Client: The target is the sulfur carrier protein ThiS: MNATAPHALRAKTRYETPTHDIEADGLRIQVNGDPREVYATTVTELVEELALDPRKVAVERNLEIVPRSLHAVTALAEGDRIELVQFVGGG

The starting design is an antibody Fv: VH: QVQLVQSGAEVKKPGASVKVSCKASGHDFIYRRIHWVRQAPGQGLEWMGWIYPLSGKTNYAQKVQGRVTMTADTSTSTAYMDLRSLRSDDTAVYYCAREPRRQPLGVWGQGTTVTVSS VL: DIVMTQTPLSLSVTPGQPASISCKSSQSLVLPNIPGQLYWYLQKPGQPPQLLIYEISNRASGVPDRFSGSGSGTDFTLKISRVEAEDVGIYYCMQALELPLTFGQGTKVEIK

Structure prediction before any mutation:
Amino acid sequence: MNATAPHALRAKTRYETPTHDIEADGLRIQVNGDPREVYATTVTELVEELALDPRKVAVERNLEIVPRSLHAVTALAEGDRIELVQFVGGG
Amino acid sequence: QVQLVQSGAEVKKPGASVKVSCKASGHDFIYRRIHWVRQAPGQGLEWMGWIYPLSGKTNYAQKVQGRVTMTADTSTSTAYMDLRSLRSDDTAVYYCAREPRRQPLGVWGQGTTVTVSS
Amino acid sequence: DIVMTQTPLSLSVTPGQPASISCKSSQSLVLPNIPGQLYWYLQKPGQPPQLLIYEISNRASGVPDRFSGSGSGTDFTLKISRVEAEDVGIYYCMQALELPLTFGQGTKVEIK
Repeated sequence: MNATAPHALRAKTRYETPTHDIEADGLRIQVNGDPREVYATTVTELVEELALDPRKVAVERNLEIVPRSLHAVTALAEGDRIELVQFVGGG
Repeated sequence: QVQLVQSGAEVKKPGASVKVSCKASGHDFIYRRIHWVRQAPGQGLEWMGWIYPLSGKTNYAQKVQGRVTMTADTSTSTAYMDLRSLRSDDTAVYYCAREPRRQPLGVWGQGTTVTVSS
Repeated sequence: DIVMTQTPLSLSVTPGQPASISCKSSQSLVLPNIPGQLYWYLQKPGQPPQLLIYEISNRASGVPDRFSGSGSGTDFTLKISRVEAEDVGIYYCMQALELPLTFGQGTKVEIK
């Protein structure tokens, strides 16, 4: 049995940055140059979390193209740089 | 830490349906796929499908395609697996399992025993 | 479907001795720029399965360091450096490269 005390309440100073429980919370990445917190675990889930059509999005992760066939198995990591381009029109 | 709590054991007759619930704790319910895996007595593990609560999308194993419906109620953080037209070989323990980051089936419910007998 | 084959199907181990379980997949689980999609689970008697190793070699939270995973391509191994009584149960490998998710047949580990 792992008896872990509840997270202790600490008084914050104005110089402390709020902490997140990264194990329970989102992942900090950049999407098209903008920092954001996401809950997605894969490229496919990221596209869906951003309300984009997975069939119409090209993805580059950390300067490498992610082929569409691999979107569902390409895991995201803390600090990833994601570039998304949504196609317009038919295929 | 997220926990998955499943509904209680069910005894059914062939031809009936069963609906198993899986309640998740935590704030990220809609962002994590919920999988369903079953285990017949004395047998290995068989993946049945998943639902992604954010989009409502599902994917079902071929063996149960047409007989299973997986749903999610985001207001109660509860996933459901409804298996219809039950047969004796559907007797198994049914597990829900959650897919946290990089860990397919990383967190499991306690299991729900479904017994199908005449 | 990717077929996962475990050997042996049963092990009887003297406490404190090492154990090794092999898992072979019918096609490679390792692709460029993709973490290997091979996972190990332990199902202790009367319990649901629990994740031990993710992405070939990473221990899940709370898993003792006597467990290690290795492998590449189609050949993977779970090792227990010193088997303890709490390690008794059925070990499964699983692939998550493509749907359906598929498991090996299981390897039952017992203490003699």

Where do they meet?

Consultant: The heavy chain covers an acidic helical patch of the target, Glu45, Glu48 and Glu49, and the loop from Tyr39 to Thr41. The light chain reaches target Glu64, Leu70, Val73 and Thr74. Numbering runs sequentially along each chain, without an antibody scheme. All structures and outcomes here are computed, and none is measured by experiment. Each step is compared with the parent, the best design so far.

Client: What does light-chain Ile34 to Glu do?

Consultant: This CDR-L1 isoleucine rests against target Leu70, Val73 and Thr74. Predicted binding is reduced, so Ile stays. The variant cannot be placed reliably, but a charge is probably a poor match for this largely nonpolar patch.

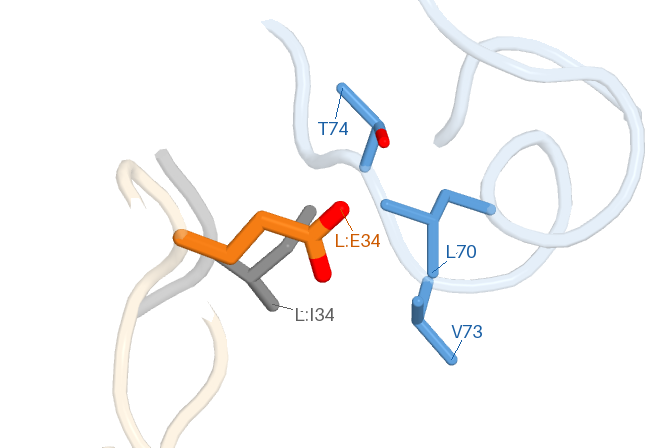
Light-chain Ile34 (gray) to Glu (orange), laid onto the parent's pose, with target Leu70, Val73 and Thr74 in blue. Only one of the repeated predictions is pictured each time, with dashes for its possible hydrogen bonds; the text follows the consensus of the predictions, so the two can differ.

Client: And heavy-chain Arg33 to Lys?

Consultant: The arginine, in CDR-H1, lies against target Glu45 and forms a salt bridge with it. Predicted binding is greatly improved, and this variant becomes the parent. Lysine keeps the bridge while the pose shifts: light-chain Leu42 and Lys44 meet target Tyr15, and light-chain Gly62 forms a backbone-to-backbone hydrogen bond with target Glu16. Light-chain Ile34 loses its contact with target Leu70. The shorter cation may let the antibody settle where more of the light chain can engage.

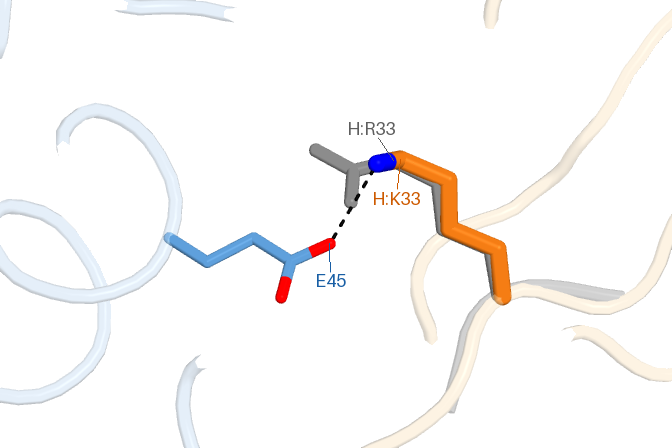
Heavy-chain Arg33 to Lys beside target Glu45, with the earlier binder laid onto the new pose.

Client: What about heavy-chain Arg101 to Leu?

Consultant: This CDR-H3 arginine contacts target Glu23, Leu27 and Thr41, pairs with the charge of Glu23, and hydrogen-bonds to the backbone of Tyr39 and Ala40. With leucine, predicted binding is sharply reduced, and the edit is dropped. No dependable pose emerges. Leucine offers nonpolar surface but neither charge nor side-chain hydrogen bonds, which likely explains the loss.

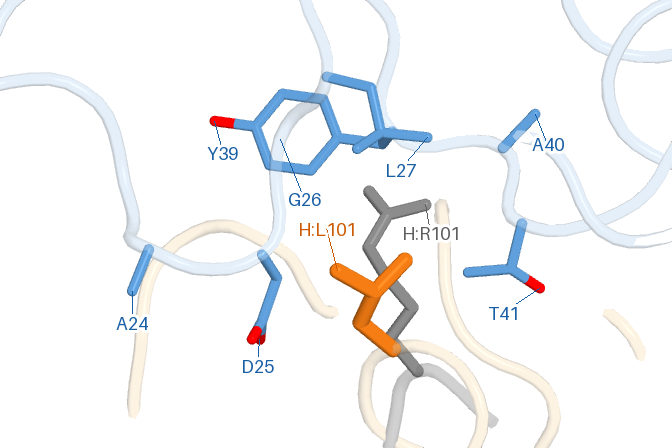
Heavy-chain Arg101 to Leu, near target Leu27, Tyr39, Ala40 and Thr41.

Client: How does heavy-chain Arg32 to Val fare?

Consultant: From CDR-H1, the arginine donates a hydrogen bond to the backbone of target Tyr39. The edit greatly reduces predicted binding, so the parent stands. The variant's placement is uncertain, but a short, nonpolar valine presumably cannot replace that bond.

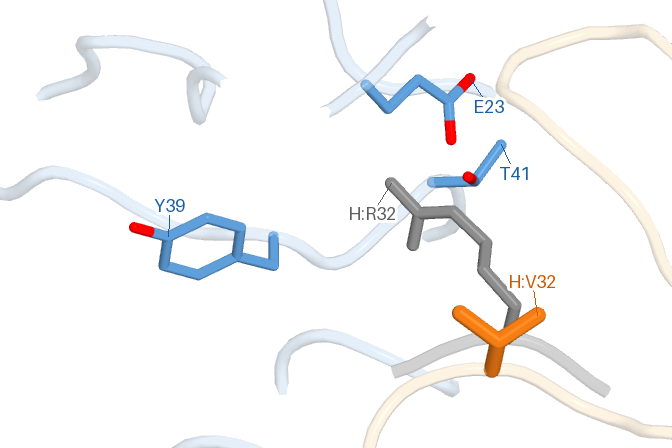
Heavy-chain Arg32 to Val on the parent's pose, with target Glu23, Tyr39 and Thr41.

Client: What happens with heavy-chain Tyr31 to Arg?

Consultant: This CDR-H1 ring sits against target Tyr39 and Glu49. Predicted binding is much reduced, and Tyr is kept. There is no trustworthy pose to inspect. A cation near a glutamate looks attractive, yet the result suggests that the ring's broad packing surface matters more.

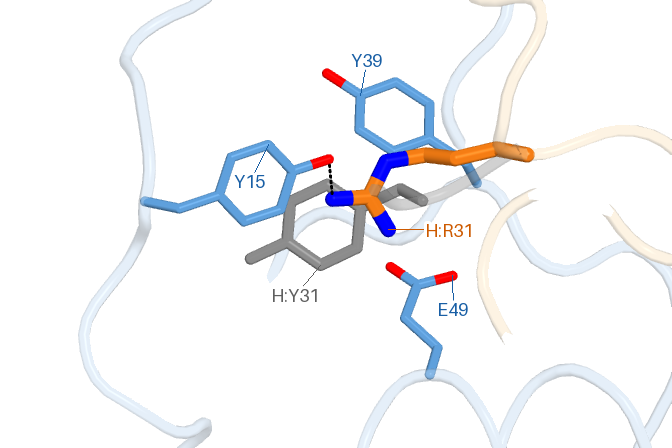
Heavy-chain Tyr31 to Arg, with target Tyr15, Tyr39 and Glu49.

Client: And heavy-chain Arg101 to Lys?

Consultant: The parent's arginine links target Glu23 with the backbone of Tyr39 and Ala40. Lysine leaves predicted binding far lower and is not retained. With no settled pose, the reason is an inference: charge alone seems insufficient. Arginine's flat guanidinium group can donate hydrogen bonds across a wider span than lysine's single amine.

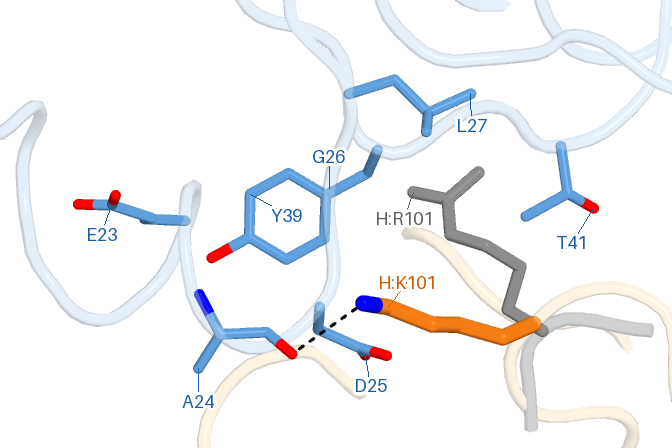
Heavy-chain Arg101 to Lys, near target Glu23, Leu27, Tyr39 and Thr41.

Client: What of heavy-chain Arg101 to Ile?

Consultant: Besides its polar bonds, the arginine leans on target Leu27 and Thr41. Predicted binding is again greatly reduced, and Arg stays. The complex is not modelled with confidence. As with leucine, hydrophobic bulk apparently cannot stand in for the polar network.

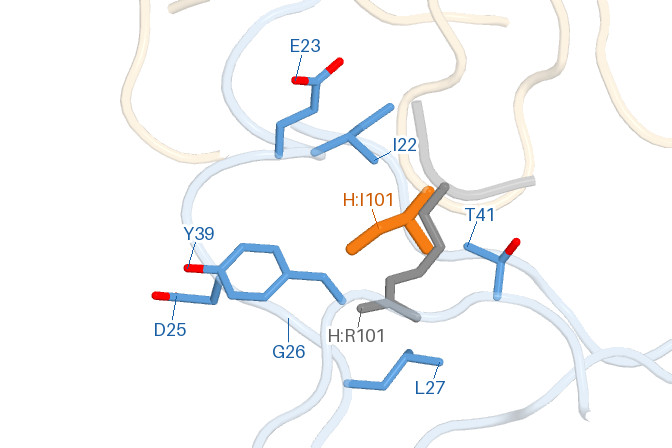
Heavy-chain Arg101 to Ile, near target Glu23, Leu27, Tyr39 and Thr41.

Client: What does heavy-chain Arg102 to Asn do?

Consultant: This CDR-H3 arginine rests on target Ala75. The step reduces predicted binding and is set aside. Asparagine only grazes target Thr41 and Ala75, although heavy-chain Arg101 gains a hydrogen bond to the backbone of target Asp25. The lost packing or positive charge may outweigh that gain.

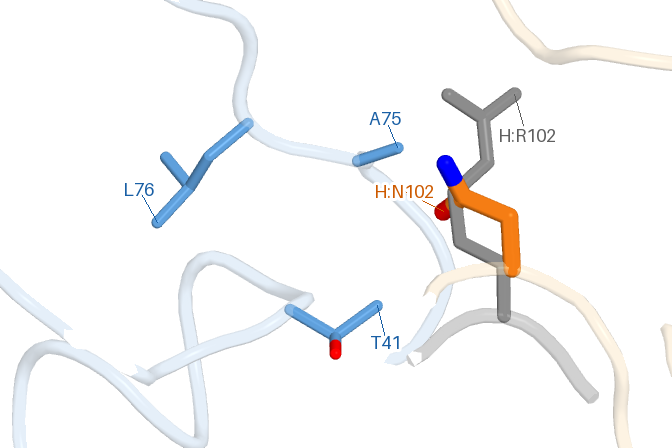
Heavy-chain Arg102 to Asn, with target Thr41, Ala75 and Leu76.

Client: And heavy-chain Tyr52 to Asp together with heavy-chain Arg101 to Gly?

Consultant: The tyrosine, in CDR-H2, covers target Glu45 and Glu48, while the arginine holds target Glu23 and the Tyr39 loop. Predicted binding is reduced by a wide margin, and neither edit is kept. No reliable pose results. Aspartate could repel the glutamates, and glycine removes the arginine side chain altogether, but their effects cannot be separated.

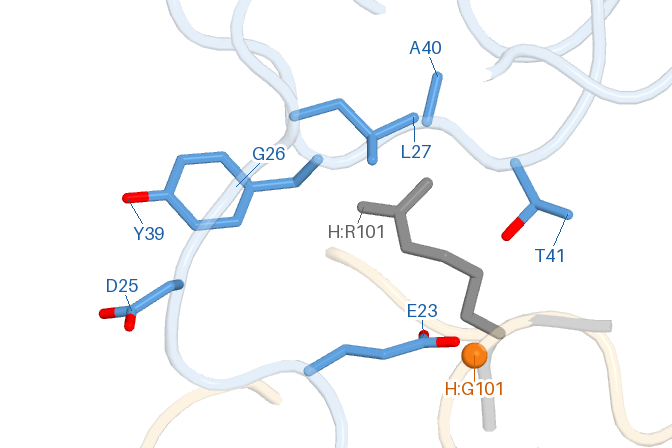
Heavy-chain Arg101 to Gly on the parent's pose, near target Glu23, Leu27, Tyr39 and Ala40.

Client: How about heavy-chain Tyr31 to Asp?

Consultant: That is the ring against target Tyr39 and Glu49. Predicted binding is strongly reduced, leaving the parent in place. The binding geometry is unresolved. Repulsion from Glu49 may contribute, but since arginine also does poorly here, loss of the ring is the simpler shared explanation.

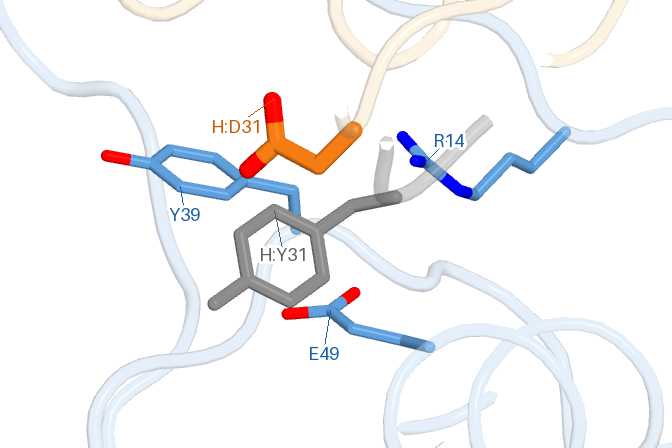
Heavy-chain Tyr31 to Asp, with target Arg14, Tyr39 and Glu49.

Client: What about heavy-chain Leu54 to Asn with light-chain Ala96 to Met?

Consultant: The CDR-H2 leucine lies against target Glu49, and the CDR-L3 alanine just brushes target Val73. Together the edits greatly reduce predicted binding, and both are dropped. The pose is too uncertain to read. Asparagine may give up useful packing, or methionine may crowd the interface, and this step cannot tell which.

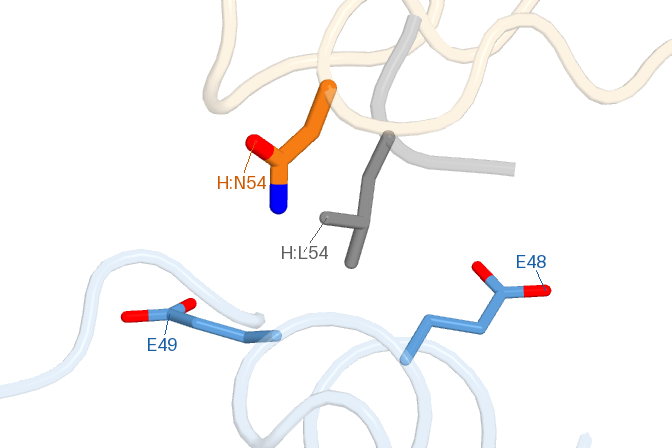
Heavy-chain Leu54 to Asn, beside target Glu48 and Glu49.

Client: And heavy-chain Gln103 to Pro?

Consultant: This CDR-H3 glutamine has no lasting contact with the target. Predicted binding is sharply reduced, so Gln remains. Proline makes no steady contact either, but heavy-chain Arg101 loses its hydrogen bonds to the backbone of target Tyr39 and Ala40. Proline's constrained backbone probably reshapes the loop that positions that arginine.

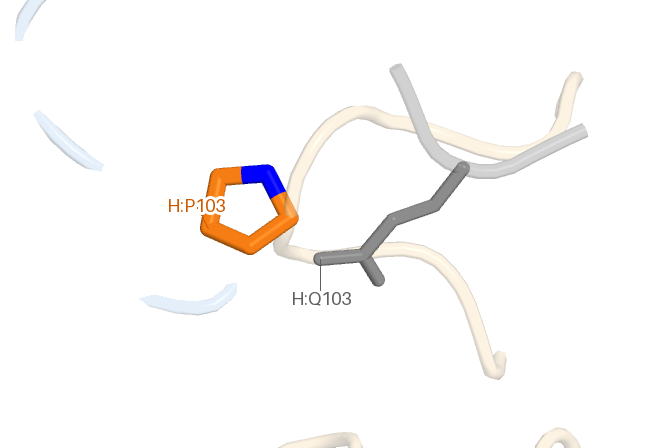
Heavy-chain Gln103 to Pro, with the earlier binder laid onto the new pose and no target residue near enough to draw.

Client: What happens with heavy-chain Pro100 to Ser?

Consultant: The proline, also in CDR-H3, only skims target Glu23. Predicted binding is improved, and Ser joins heavy-chain Lys33 in the parent. Serine itself makes only glancing contact with target Asp21 and Glu23. Elsewhere, heavy-chain Arg32 and Lys33 gain packing against target Thr41 and Glu45 respectively, and heavy-chain Ser55 hydrogen-bonds to target Glu48, while heavy-chain Arg102 loosens from target Ala75. A more pliable loop may help its neighbors seat.

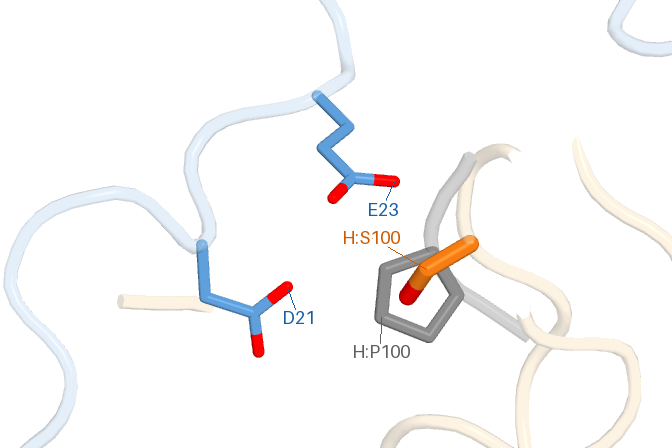
Heavy-chain Pro100 to Ser, with target Asp21 and Glu23.

Client: How does heavy-chain Arg102 to Met fare?

Consultant: In this parent the arginine scarcely reaches target Ala75. Methionine greatly reduces predicted binding and is discarded. Its backbone hydrogen-bonds to that of target Pro18 in a shifted pose, but heavy-chain Ser55 loses its bond to target Glu48, and heavy-chain Glu99 loses its bond and packing with target Thr41. Both neutral replacements do worse, so the positive charge may help orient the loop on this acidic target.

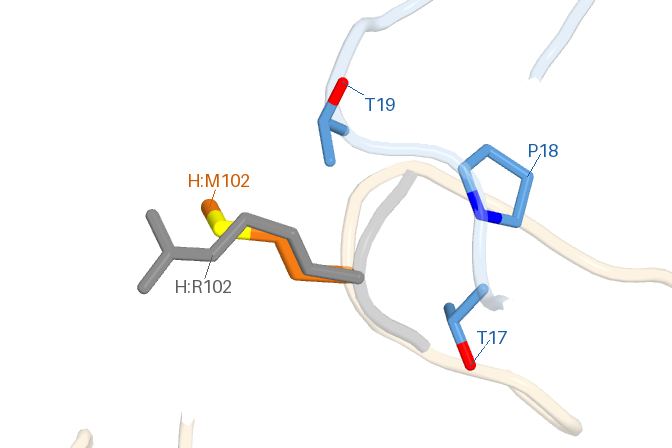
Heavy-chain Arg102 to Met near target Thr17, Pro18 and Thr19, with the earlier binder laid onto the new pose.

Client: What does light-chain Gln37 to Tyr do?

Consultant: This CDR-L1 glutamine lightly touches target Val73. Predicted binding is much reduced, and the parent stands. Tyrosine presses against Val73 and hydrogen-bonds to its backbone, while light-chain Pro35 and Leu97 gain contact with target Ala75 and Val73 respectively. However, the pose shifts, and the heavy-chain contacts that arrive with Ser100 disappear. The bulky ring seems to gain a local fit at the heavy chain's expense.

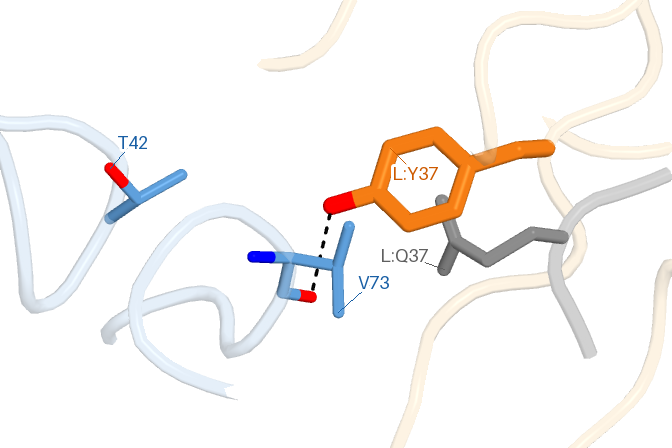
Light-chain Gln37 to Tyr, with target Thr42 and Val73.

Client: And heavy-chain Asp28 to Pro with heavy-chain Tyr31 to Glu?

Consultant: In CDR-H1, the aspartate grazes target Glu23 and Ala24, and the tyrosine lies against target Tyr39 and Glu49. The pair brings a large reduction in predicted binding and is not carried forward. No clear pose is available. The result fits the other losses of this ring, though the proline could also contribute.

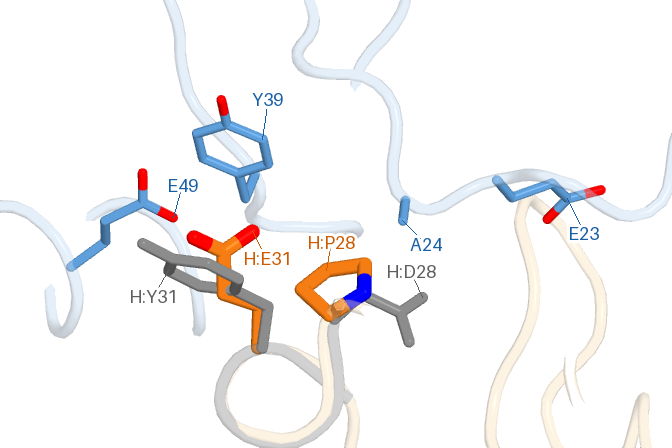
Heavy-chain Asp28 to Pro and Tyr31 to Glu on the parent's pose, with target Glu23, Ala24, Tyr39 and Glu49.

Client: What about light-chain Leu31 to Pro with light-chain Gln37 to Lys?

Consultant: Both CDR-L1 residues make only marginal contact, the leucine with target Leu70 and the glutamine with target Val73. Predicted binding is improved, and both edits are kept. Proline now nestles against Leu70, a contact that light-chain Ile34 holds in some earlier models and loses here. Lysine lies along Val73 and hydrogen-bonds to its backbone. Its slender chain may supply what tyrosine does without displacing the heavy chain, but neither edit can take the credit alone.

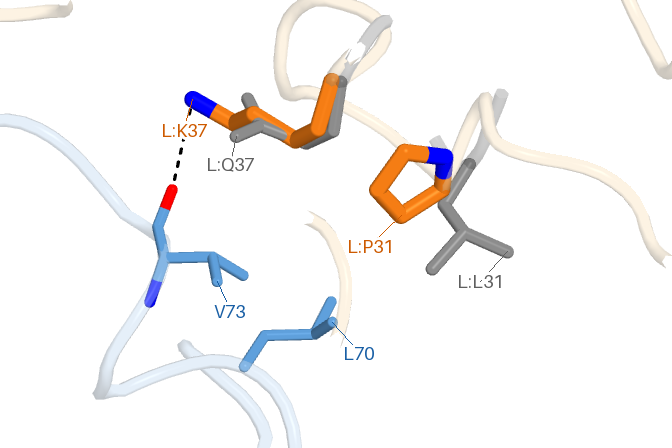
Light-chain Leu31 to Pro and Gln37 to Lys, with target Leu70 and Val73.

Client: Which design ranks best overall?

Consultant: The one with heavy-chain Lys33 and Ser100 and light-chain Pro31 and Lys37. Its predicted binding is greatly improved over the start, and its interface is modelled with confidence. Its sequence is: VH: QVQLVQSGAEVKKPGASVKVSCKASGHDFIYRKIHWVRQAPGQGLEWMGWIYPLSGKTNYAQKVQGRVTMTADTSTSTAYMDLRSLRSDDTAVYYCARESRRQPLGVWGQGTTVTVSS VL: DIVMTQTPLSLSVTPGQPASISCKSSQSLVPPNIPGKLYWYLQKPGQPPQLLIYEISNRASGVPDRFSGSGSGTDFTLKISRVEAEDVGIYYCMQALELPLTFGQGTKVEIK

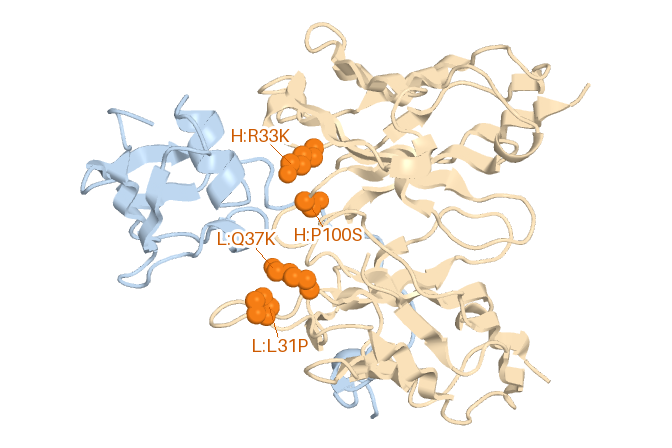
The whole final complex, with the target pale blue, the binder pale orange and side chains that differ from the start as orange spheres.

Client: So what does this target want from a binder?

Consultant: The predictions favor specific cations facing its acids and exposed backbone. On the heavy chain, that means Arg32 and Arg101 at target Glu23 and the Tyr39 loop, Lys over Arg at position 33 against target Glu45, and Arg at 102. They also favor heavy-chain Tyr31 against target Tyr39 and Glu49. Heavy-chain Tyr52, Leu54 and Lys57 cover the acidic helix too, though no step isolates them.

On the light chain, they favor nonpolar Ile34 and the pairing of Pro31 with Lys37 along target Leu70, Val73 and Thr74. The modelled light-chain framework also meets target Lys12 through Glu16, a contact no edit probes directly.

They disfavor replacing heavy-chain Arg101, even with Lys, putting a charge at heavy-chain 31, or placing Glu at light-chain 34 or Tyr at light-chain 37. In CDR-H3 they favor Ser100 and Gln103 over proline, probably because residues that hardly meet the target still position those that do.